# Side-chain swaps in a minibinder against DamX

The surface covered by this binder combined an exposed β-strand edge with the largely hydrophobic face of a neighbouring helix. It belonged to the septal ring-binding cell division protein DamX from Micromonosporaceae.

Target sequence, possibly one domain of the protein: MTQIMGGNPTAAATESHTPLRLLASSCTQGQCPTVYASSPGKVVVQGYIVSAASAGIDVPEGEMLVEIPSHLLIEAFEKMS

Starting minibinder, 93 residues: MEILVLLIRETDNEQDYDVTVNGKKIRIKARFIRDGGKTRIVATVELDDDDDDDEDDRAEYKLLALAAVLLKLRKNGKLPKDANVIIFFRRKN

A model of the two together, with the target as the first chain:
Amino acid sequence: MTQIMGGNPTAAATESHTPLRLLASSCTQGQCPTVYASSPGKVVVQGYIVSAASAGIDVPEGEMLVEIPSHLLIEAFEKMS
Amino acid sequence: MEILVLLIRETDNEQDYDVTVNGKKIRIKARFIRDGGKTRIVATVELDDDDDDDEDDRAEYKLLALAAVLLKLRKNGKLPKDANVIIFFRRKN
Repeated sequence: MTQIMGGNPTAAATESHTPLRLLASSCTQGQCPTVYASSPGKVVVQGYIVSAASAGIDVPEGEMLVEIPSHLLIEAFEKMS
Repeated sequence: MEILVLLIRETDNEQDYDVTVNGKKIRIKARFIRDGGKTRIVATVELDDDDDDDEDDRAEYKLLALAAVLLKLRKNGKLPKDANVIIFFRRKN
């Protein structure tokens, strides 16, 4: 099995077990905005993609905006402290 | 962990904050948008420090700073429970 590379969750852990620690999730429908802690000092945010035009932000090519419920970030903060 | 949130500038729909997280300064610009009766907050997190090659803790500090601003907004009655935040990390240069 092995080795489907390229960012497969299992492949992202070729050192294996780079665990994402759940800090906060709004899971009421299976796929949901979520904030994780990853390796020390790093945070992963799963959210909905938002167009630059709808947010009124000039976003450089190659970047994108992510939207999550605001309370989710507060919950994650409480877990990090 | 020590977090200091200072409001620098306020208009009708924008607030600018300097946030210090363990001695590191992070600037956050929050712009309020009402879209279809729902409040969305566009949060631009500006990096004060250009040498983030060694940023093991810096991403965490950025989100801690943003969360602290959101908490302050909640305490001041300015954060609706259903408000979403749009997060943008921007370098100053």

The binder's fifth strand paired with the backbone of target V66 and I68, while its helix lay against target L73, I74, F77 and M80. All structures and outcomes here were computed rather than measured, and real binding may differ. Each variant was made from the template, meaning the best design so far.

## R31H and R90F

The swaps R31H and R90F were predicted to be neutral. Both strand arginines lost hydrogen bonds to the target backbone, at A55 and D58 respectively, and F90 rested against target E63 instead. Those bonds appeared dispensable, and the starting design remained the template.

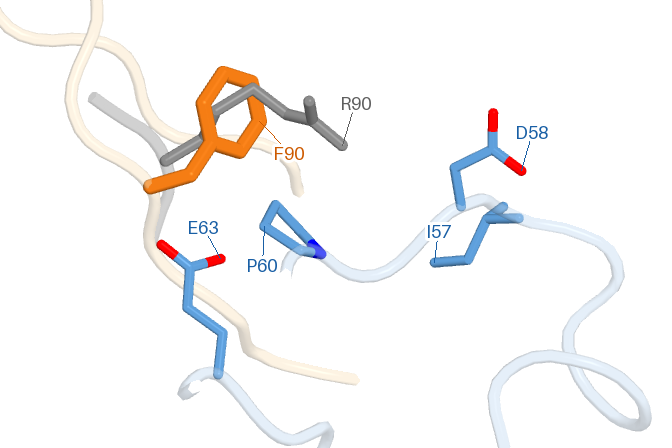
R90F near target I57, D58, P60 and E63, with the old side chain gray, the new one orange and target residues blue. Here and below, any dashes link polar atoms that lie close in one sampled model; some don't hold up in repeat predictions, and the text doesn't count them.

## R58Q, A83W and I86M

With R58Q, A83W and I86M, predicted affinity fell sharply. In the template, helix residue R58 had grazed the target, loop residue A83 had hydrogen-bonded to target S70, and I86 had packed against target V50, L65 and E67. The variant could not be placed reliably, though tryptophan may have crowded the loop.

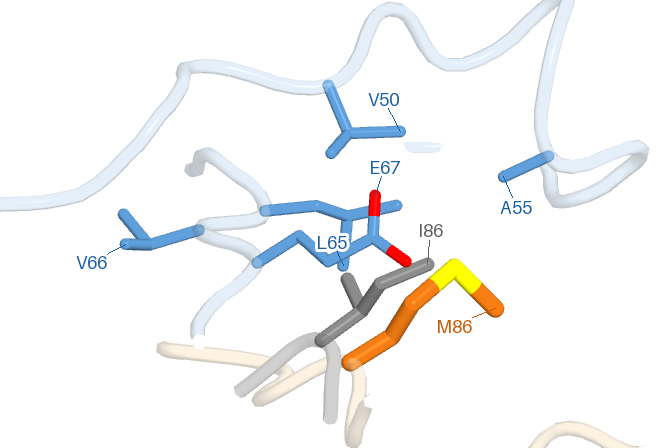
I86M beside target V50, L65 and E67.

## R40E, L66F and V85F

Together, R40E, L66F and V85F were predicted to be strongly deleterious. Binder R40, on the fourth strand, had formed a salt bridge with target E67, L66 had touched target L73, and V85 had paired with target I68. No dependable complex emerged; charge repulsion and excess bulk were both plausible causes.

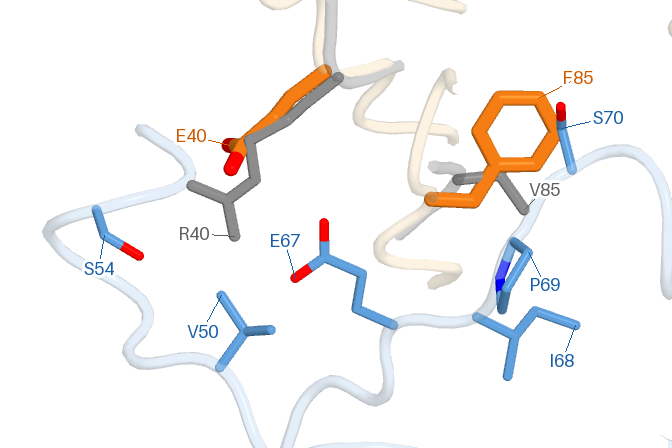
V85F and R40E laid onto the template's pose, near target E67, I68 and S70.

## I87F, F89V and R91I

After I87F, F89V and R91I, predicted affinity rose. On the fifth strand, F87 kept its backbone bond to target V66 and added packing against target V45. Binder positions 89 and 91, previously without steady contacts, now packed against and formed backbone bonds with target M64 and G62, respectively.

Valine and isoleucine favor extended backbones, so longer strand pairing was a likely explanation, although no swap was tested alone. This variant became the template.

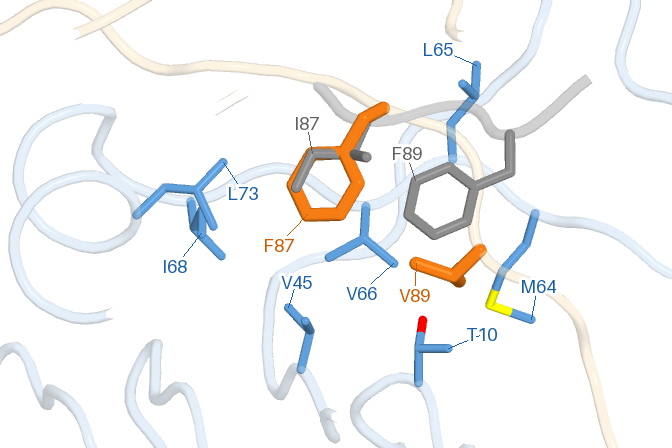
I87F and F89V with target V45, M64, V66 and I68.

## L66D, V89W and K92S

The combination of L66D, V89W and K92S had a negative predicted effect. Helix residue 66 lost most of its contact with target L73. W89 kept its backbone pairing and lay against target V45 and V66, while S92 only brushed the target. Placing a charge beside a hydrophobic patch may have been the cost.

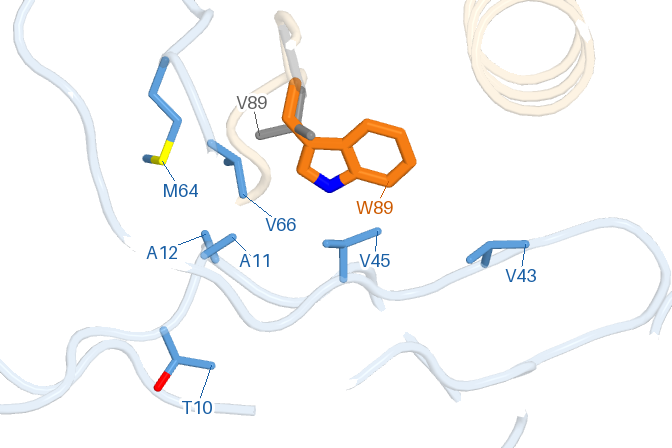
V89W among target V45, M64 and V66.

## R31K and L66I

R31K with L66I left predicted affinity essentially unchanged. Lysine lost the arginine's hydrogen bonds to target A55 and G56. Isoleucine, unlike aspartate, maintained packing against target L73, consistent with a preference for aliphatic side chains there. Neither swap was kept.

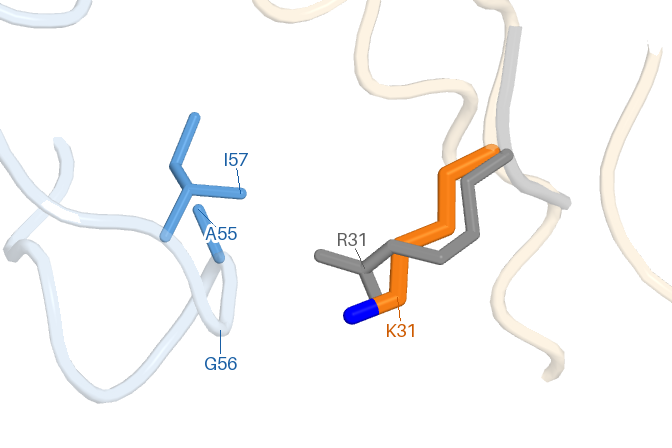
R31K next to target A55, G56 and I57.

## I33F, P80H and A83K

For I33F, P80H and A83K, the predicted effect was strongly negative. Binder I33 and P80 had made only glancing contacts, whereas the A83 backbone had held target S70. The variant's placement was uncertain, but this second setback with a large residue at 83 suggested limited room in the loop.

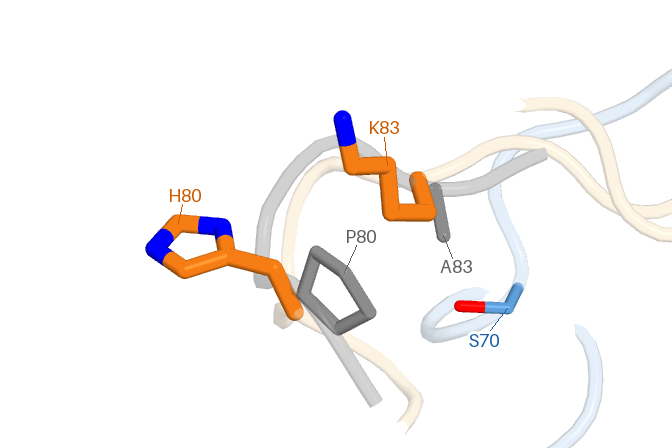
A83K and P80H around target S70.

## V85N and F87L

Introducing V85N and F87L made predicted affinity fall steeply. Both positions had paired with the target strand, with F87 also covering target V45 and I68. No reliable arrangement was found; a polar residue and a smaller one may have weakened the strand's hydrophobic support.

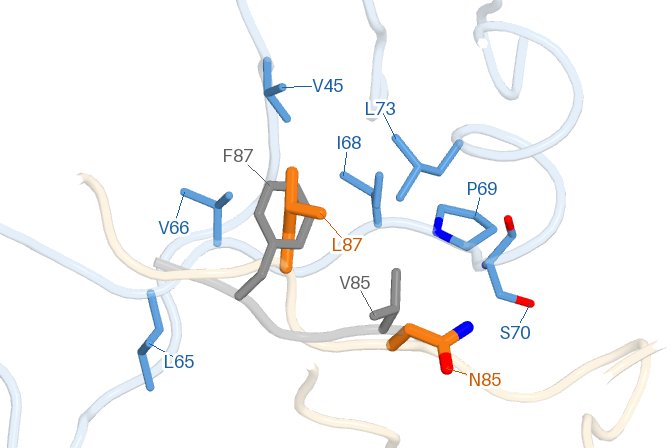
F87L and V85N facing target V45, V66, I68 and S70.

## L79Q, I86Y and F87Y

The swaps L79Q, I86Y and F87Y were predicted to be highly deleterious. Loop residue L79 had rested on target S70, and the other two had packed along the target strand. Polar groups may have suited these sites poorly, but without a trustworthy complex the cause stayed unresolved.

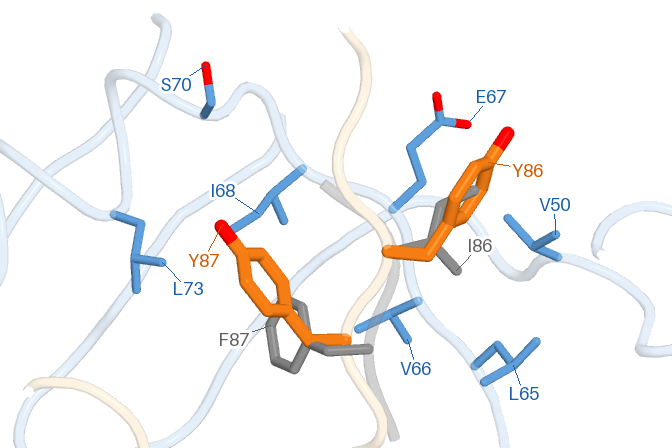
F87Y and I86Y near target V50, L65, E67 and I68.

## K62R, F88A and N93Q

K62R, F88A and N93Q were jointly predicted to be beneficial. From the helix, R62 formed a salt bridge with target E63 that lysine had not made. A88 gave up the phenylalanine's broad packing, including against target I57, V59 and P60, and terminal Q93 made no steady contact.

Removing the ring may have eased the arginine's approach to target E63, but the contributions could not be separated. All three swaps entered the template.

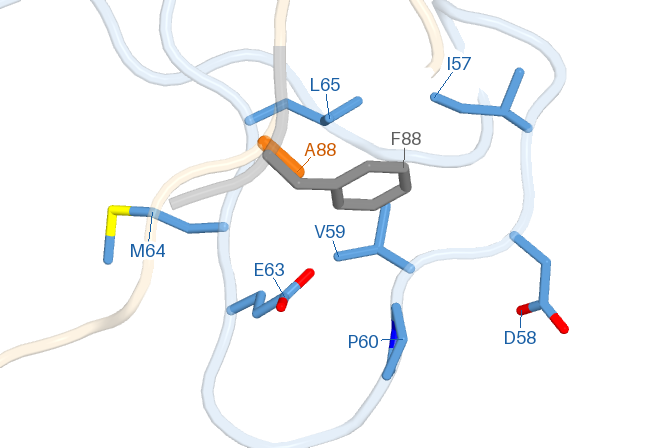
F88A opposite target I57, V59, P60, E63 and L65.

## I86V, R90P and I91P

With I86V, R90P and I91P, predicted affinity fell. V86 retained the same partners and position 90 remained peripheral, but P91 lost the backbone bond to target G62 and packing against target E63 and M64. Proline lacks an amide hydrogen, so it probably cut the pairing short.

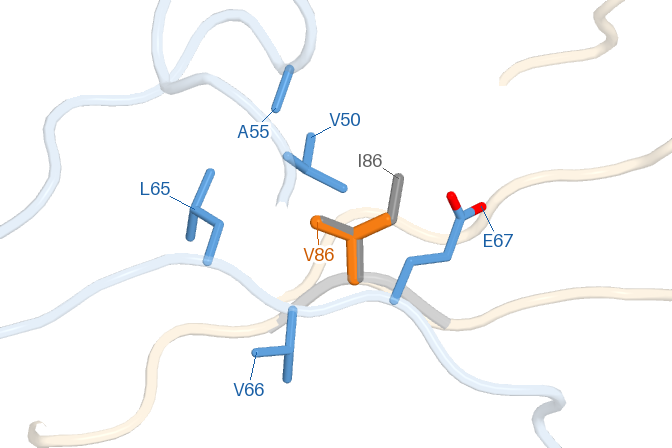
I86V alongside target V50, L65 and E67.

## D56R, R62S and L79A

Combining D56R, R62S and L79A had a large negative predicted effect. The binder helix lost its salt bridges to target K42 and E63, with R56 lying against target P40 and G41 instead. A79 no longer reached target S70. These losses may have compounded one another.

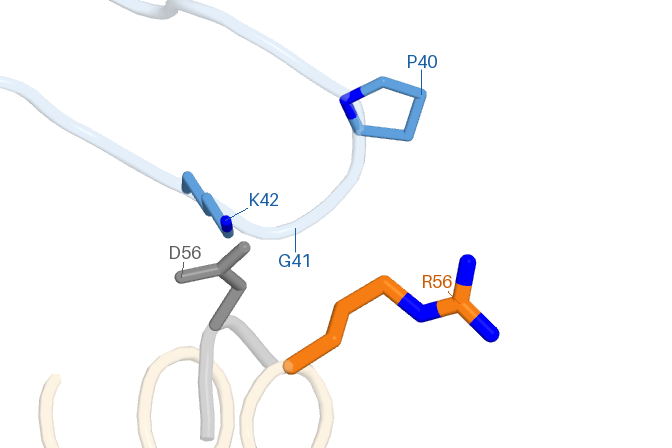
D56R by target P40, G41 and K42.

## R31W, L64I and A88L

The variant carrying R31W, L64I and A88L was predicted to be neutral. W31 met target I57 and L88 restored packing against target V59, P60 and L65, while helix residue 64 lost target M80. Gains and losses may have balanced, and the template stood.

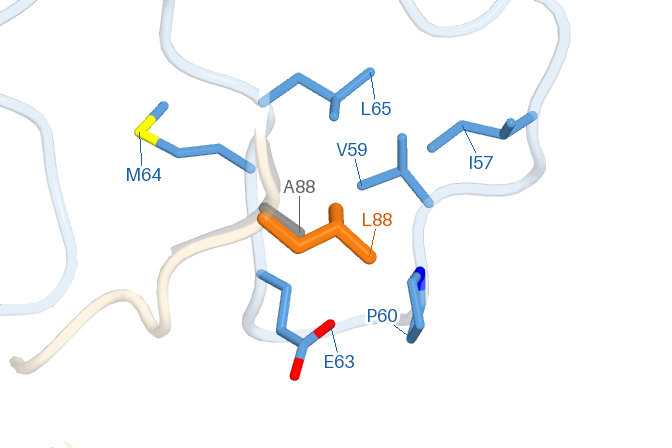
A88L with target V59, P60 and L65.

## R40E and I86L

The pair R40E and I86L was predicted to be deleterious. L86 touched the same target residues as isoleucine, but E40 replaced the salt bridge to target E67 with neighbouring negative charges. Repulsion was a likely contributor, although leucine could also have carried a cost.

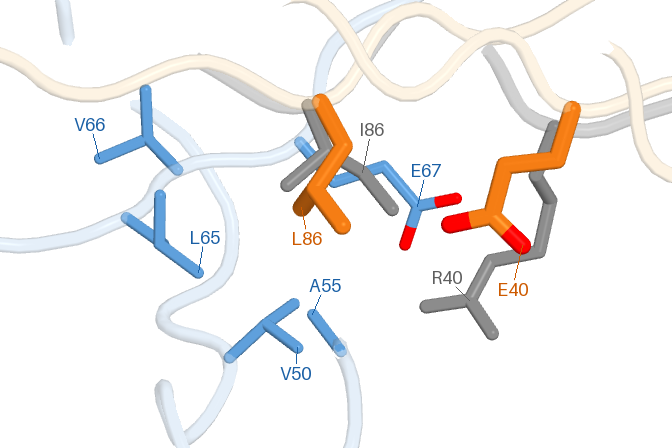
I86L and R40E near target V50, L65 and E67.

## R31L and R74Q

After R31L and R74Q, predicted affinity held steady. L31 lost the bond to target A55, and helix residue Q74 stayed against target I74 but gave up a salt bridge to target E78. Neither polar contact seemed essential, and the template was retained.

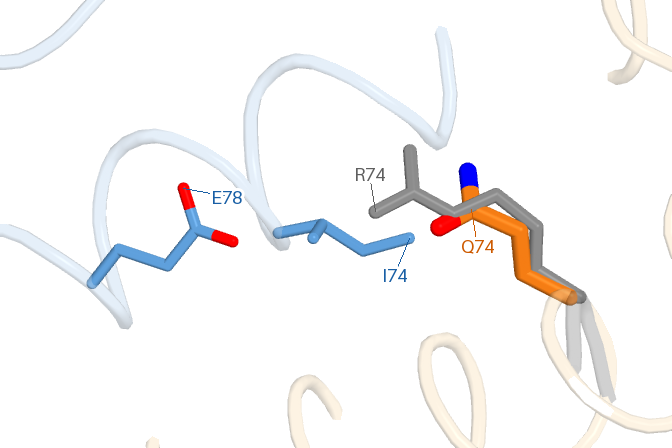
R74Q beside target I74 and E78.

## R62P and K92E

R62P together with K92E had a neutral predicted effect. The salt bridge to target E63 disappeared, while loop residue 92 turned a like-charge encounter with target K42 into a new bridge. One may have offset the other; neither swap was carried forward.

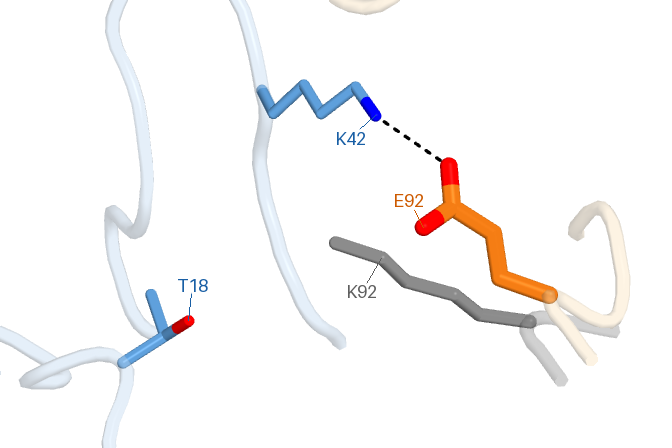
K92E with target T18 and K42.

## R62G, L71F and I86L

For R62G, L71F and I86L, the predicted effect was negative. F71 packed more fully against the target helix and L86 kept its partners. G62 lost the bridge to target E63, though binder R58 took it over. The contacts offered no clear explanation; glycine may have loosened the helix, or leucine may have fitted the strand less well.

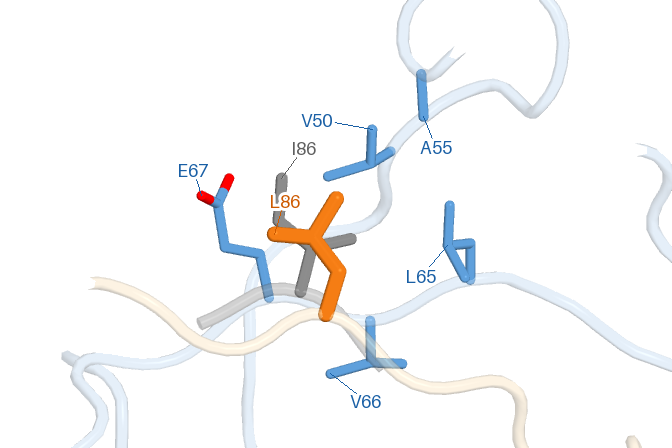
I86L among target V50, A55, L65 and E67.

## N76K and V85I

Making N76K and V85I left predicted affinity about the same. Helix position 76 remained outside the interface. I85 preserved pairing with target I68 and reached target L73, suggesting room for a slightly larger β-branched residue. The template did not change.

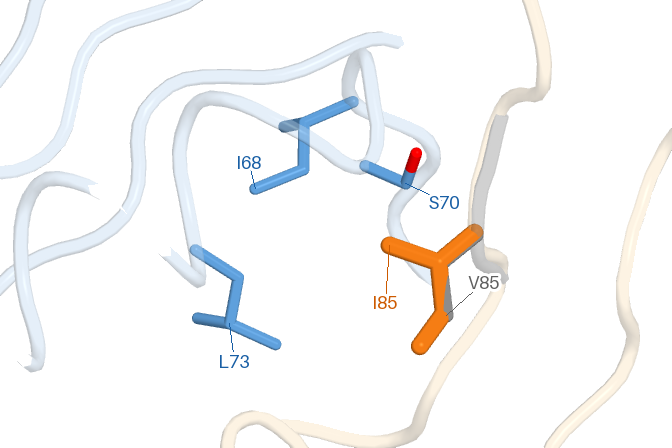
V85I against target I68, S70 and L73.

## L63F and A67G

The helix swaps L63F and A67G had a positive predicted effect. Where leucine had touched target V43, F63 also reached target L73, A76 and M80. G67 surrendered most of alanine's packing, but binder A68 and L71 gained contact with target F77 and I74, respectively.

Glycine, one turn from the new ring, may have made room for it and let the helices settle together. Both swaps were kept, though neither was tested separately.

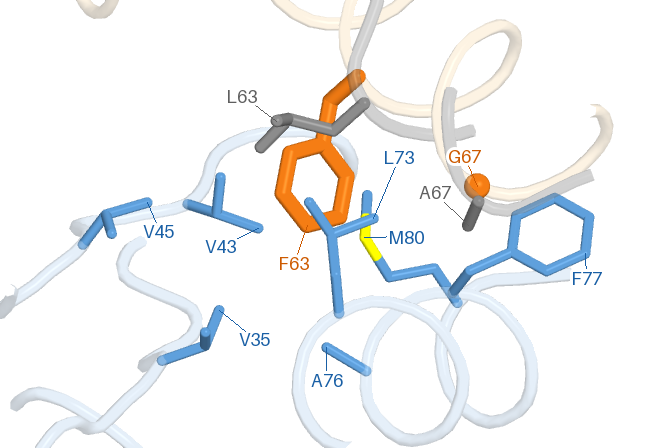
L63F and A67G facing target V43, L73, A76, F77 and M80.

## The accumulated swaps

The best design carried K62R, L63F, A67G, I87F, F88A, F89V, R91I and N93Q. It was predicted to be far better than the start, with a confidently modelled interface.

Final sequence: MEILVLLIRETDNEQDYDVTVNGKKIRIKARFIRDGGKTRIVATVELDDDDDDDEDDRAEYRFLALGAVLLKLRKNGKLPKDANVIFAVRIKQ

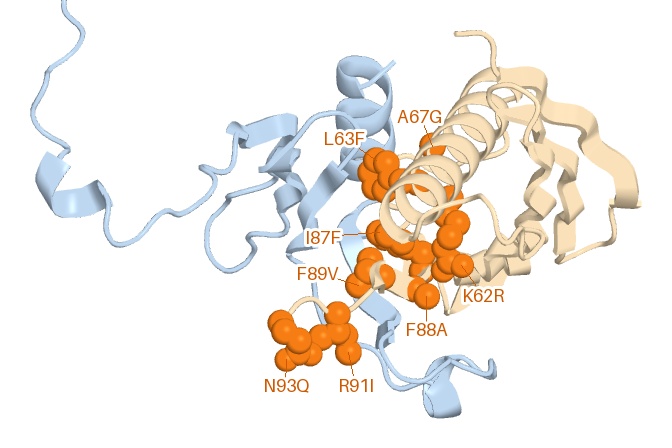
The final complex, with the target pale blue, the binder pale orange and side chains differing from the start as orange spheres.

## What this target wanted from a binder

The predictions favored a binder strand paired along target G62 to I68, with β-branched hydrophobic residues at binder positions 85, 89 and 91 and phenylalanine at 87. Every variant replacing binder I86 fared worse, though always alongside other swaps. On the binder helix, they favored F63 combined with G67, and aliphatic residues at 64 and 66 against target F77 and L73. Binder R40, D56 and R62 supplied charges complementary to target E67, K42 and E63, while binder position 31 tolerated varied side chains.

Because swaps came in groups, the warnings remained inferences. The predictions argued against bulk at binder position 83, shrinking L79 or making it polar, polar groups at 66, 85 or 87, charge reversal at 40 or 56, and proline where the strand pairing ended.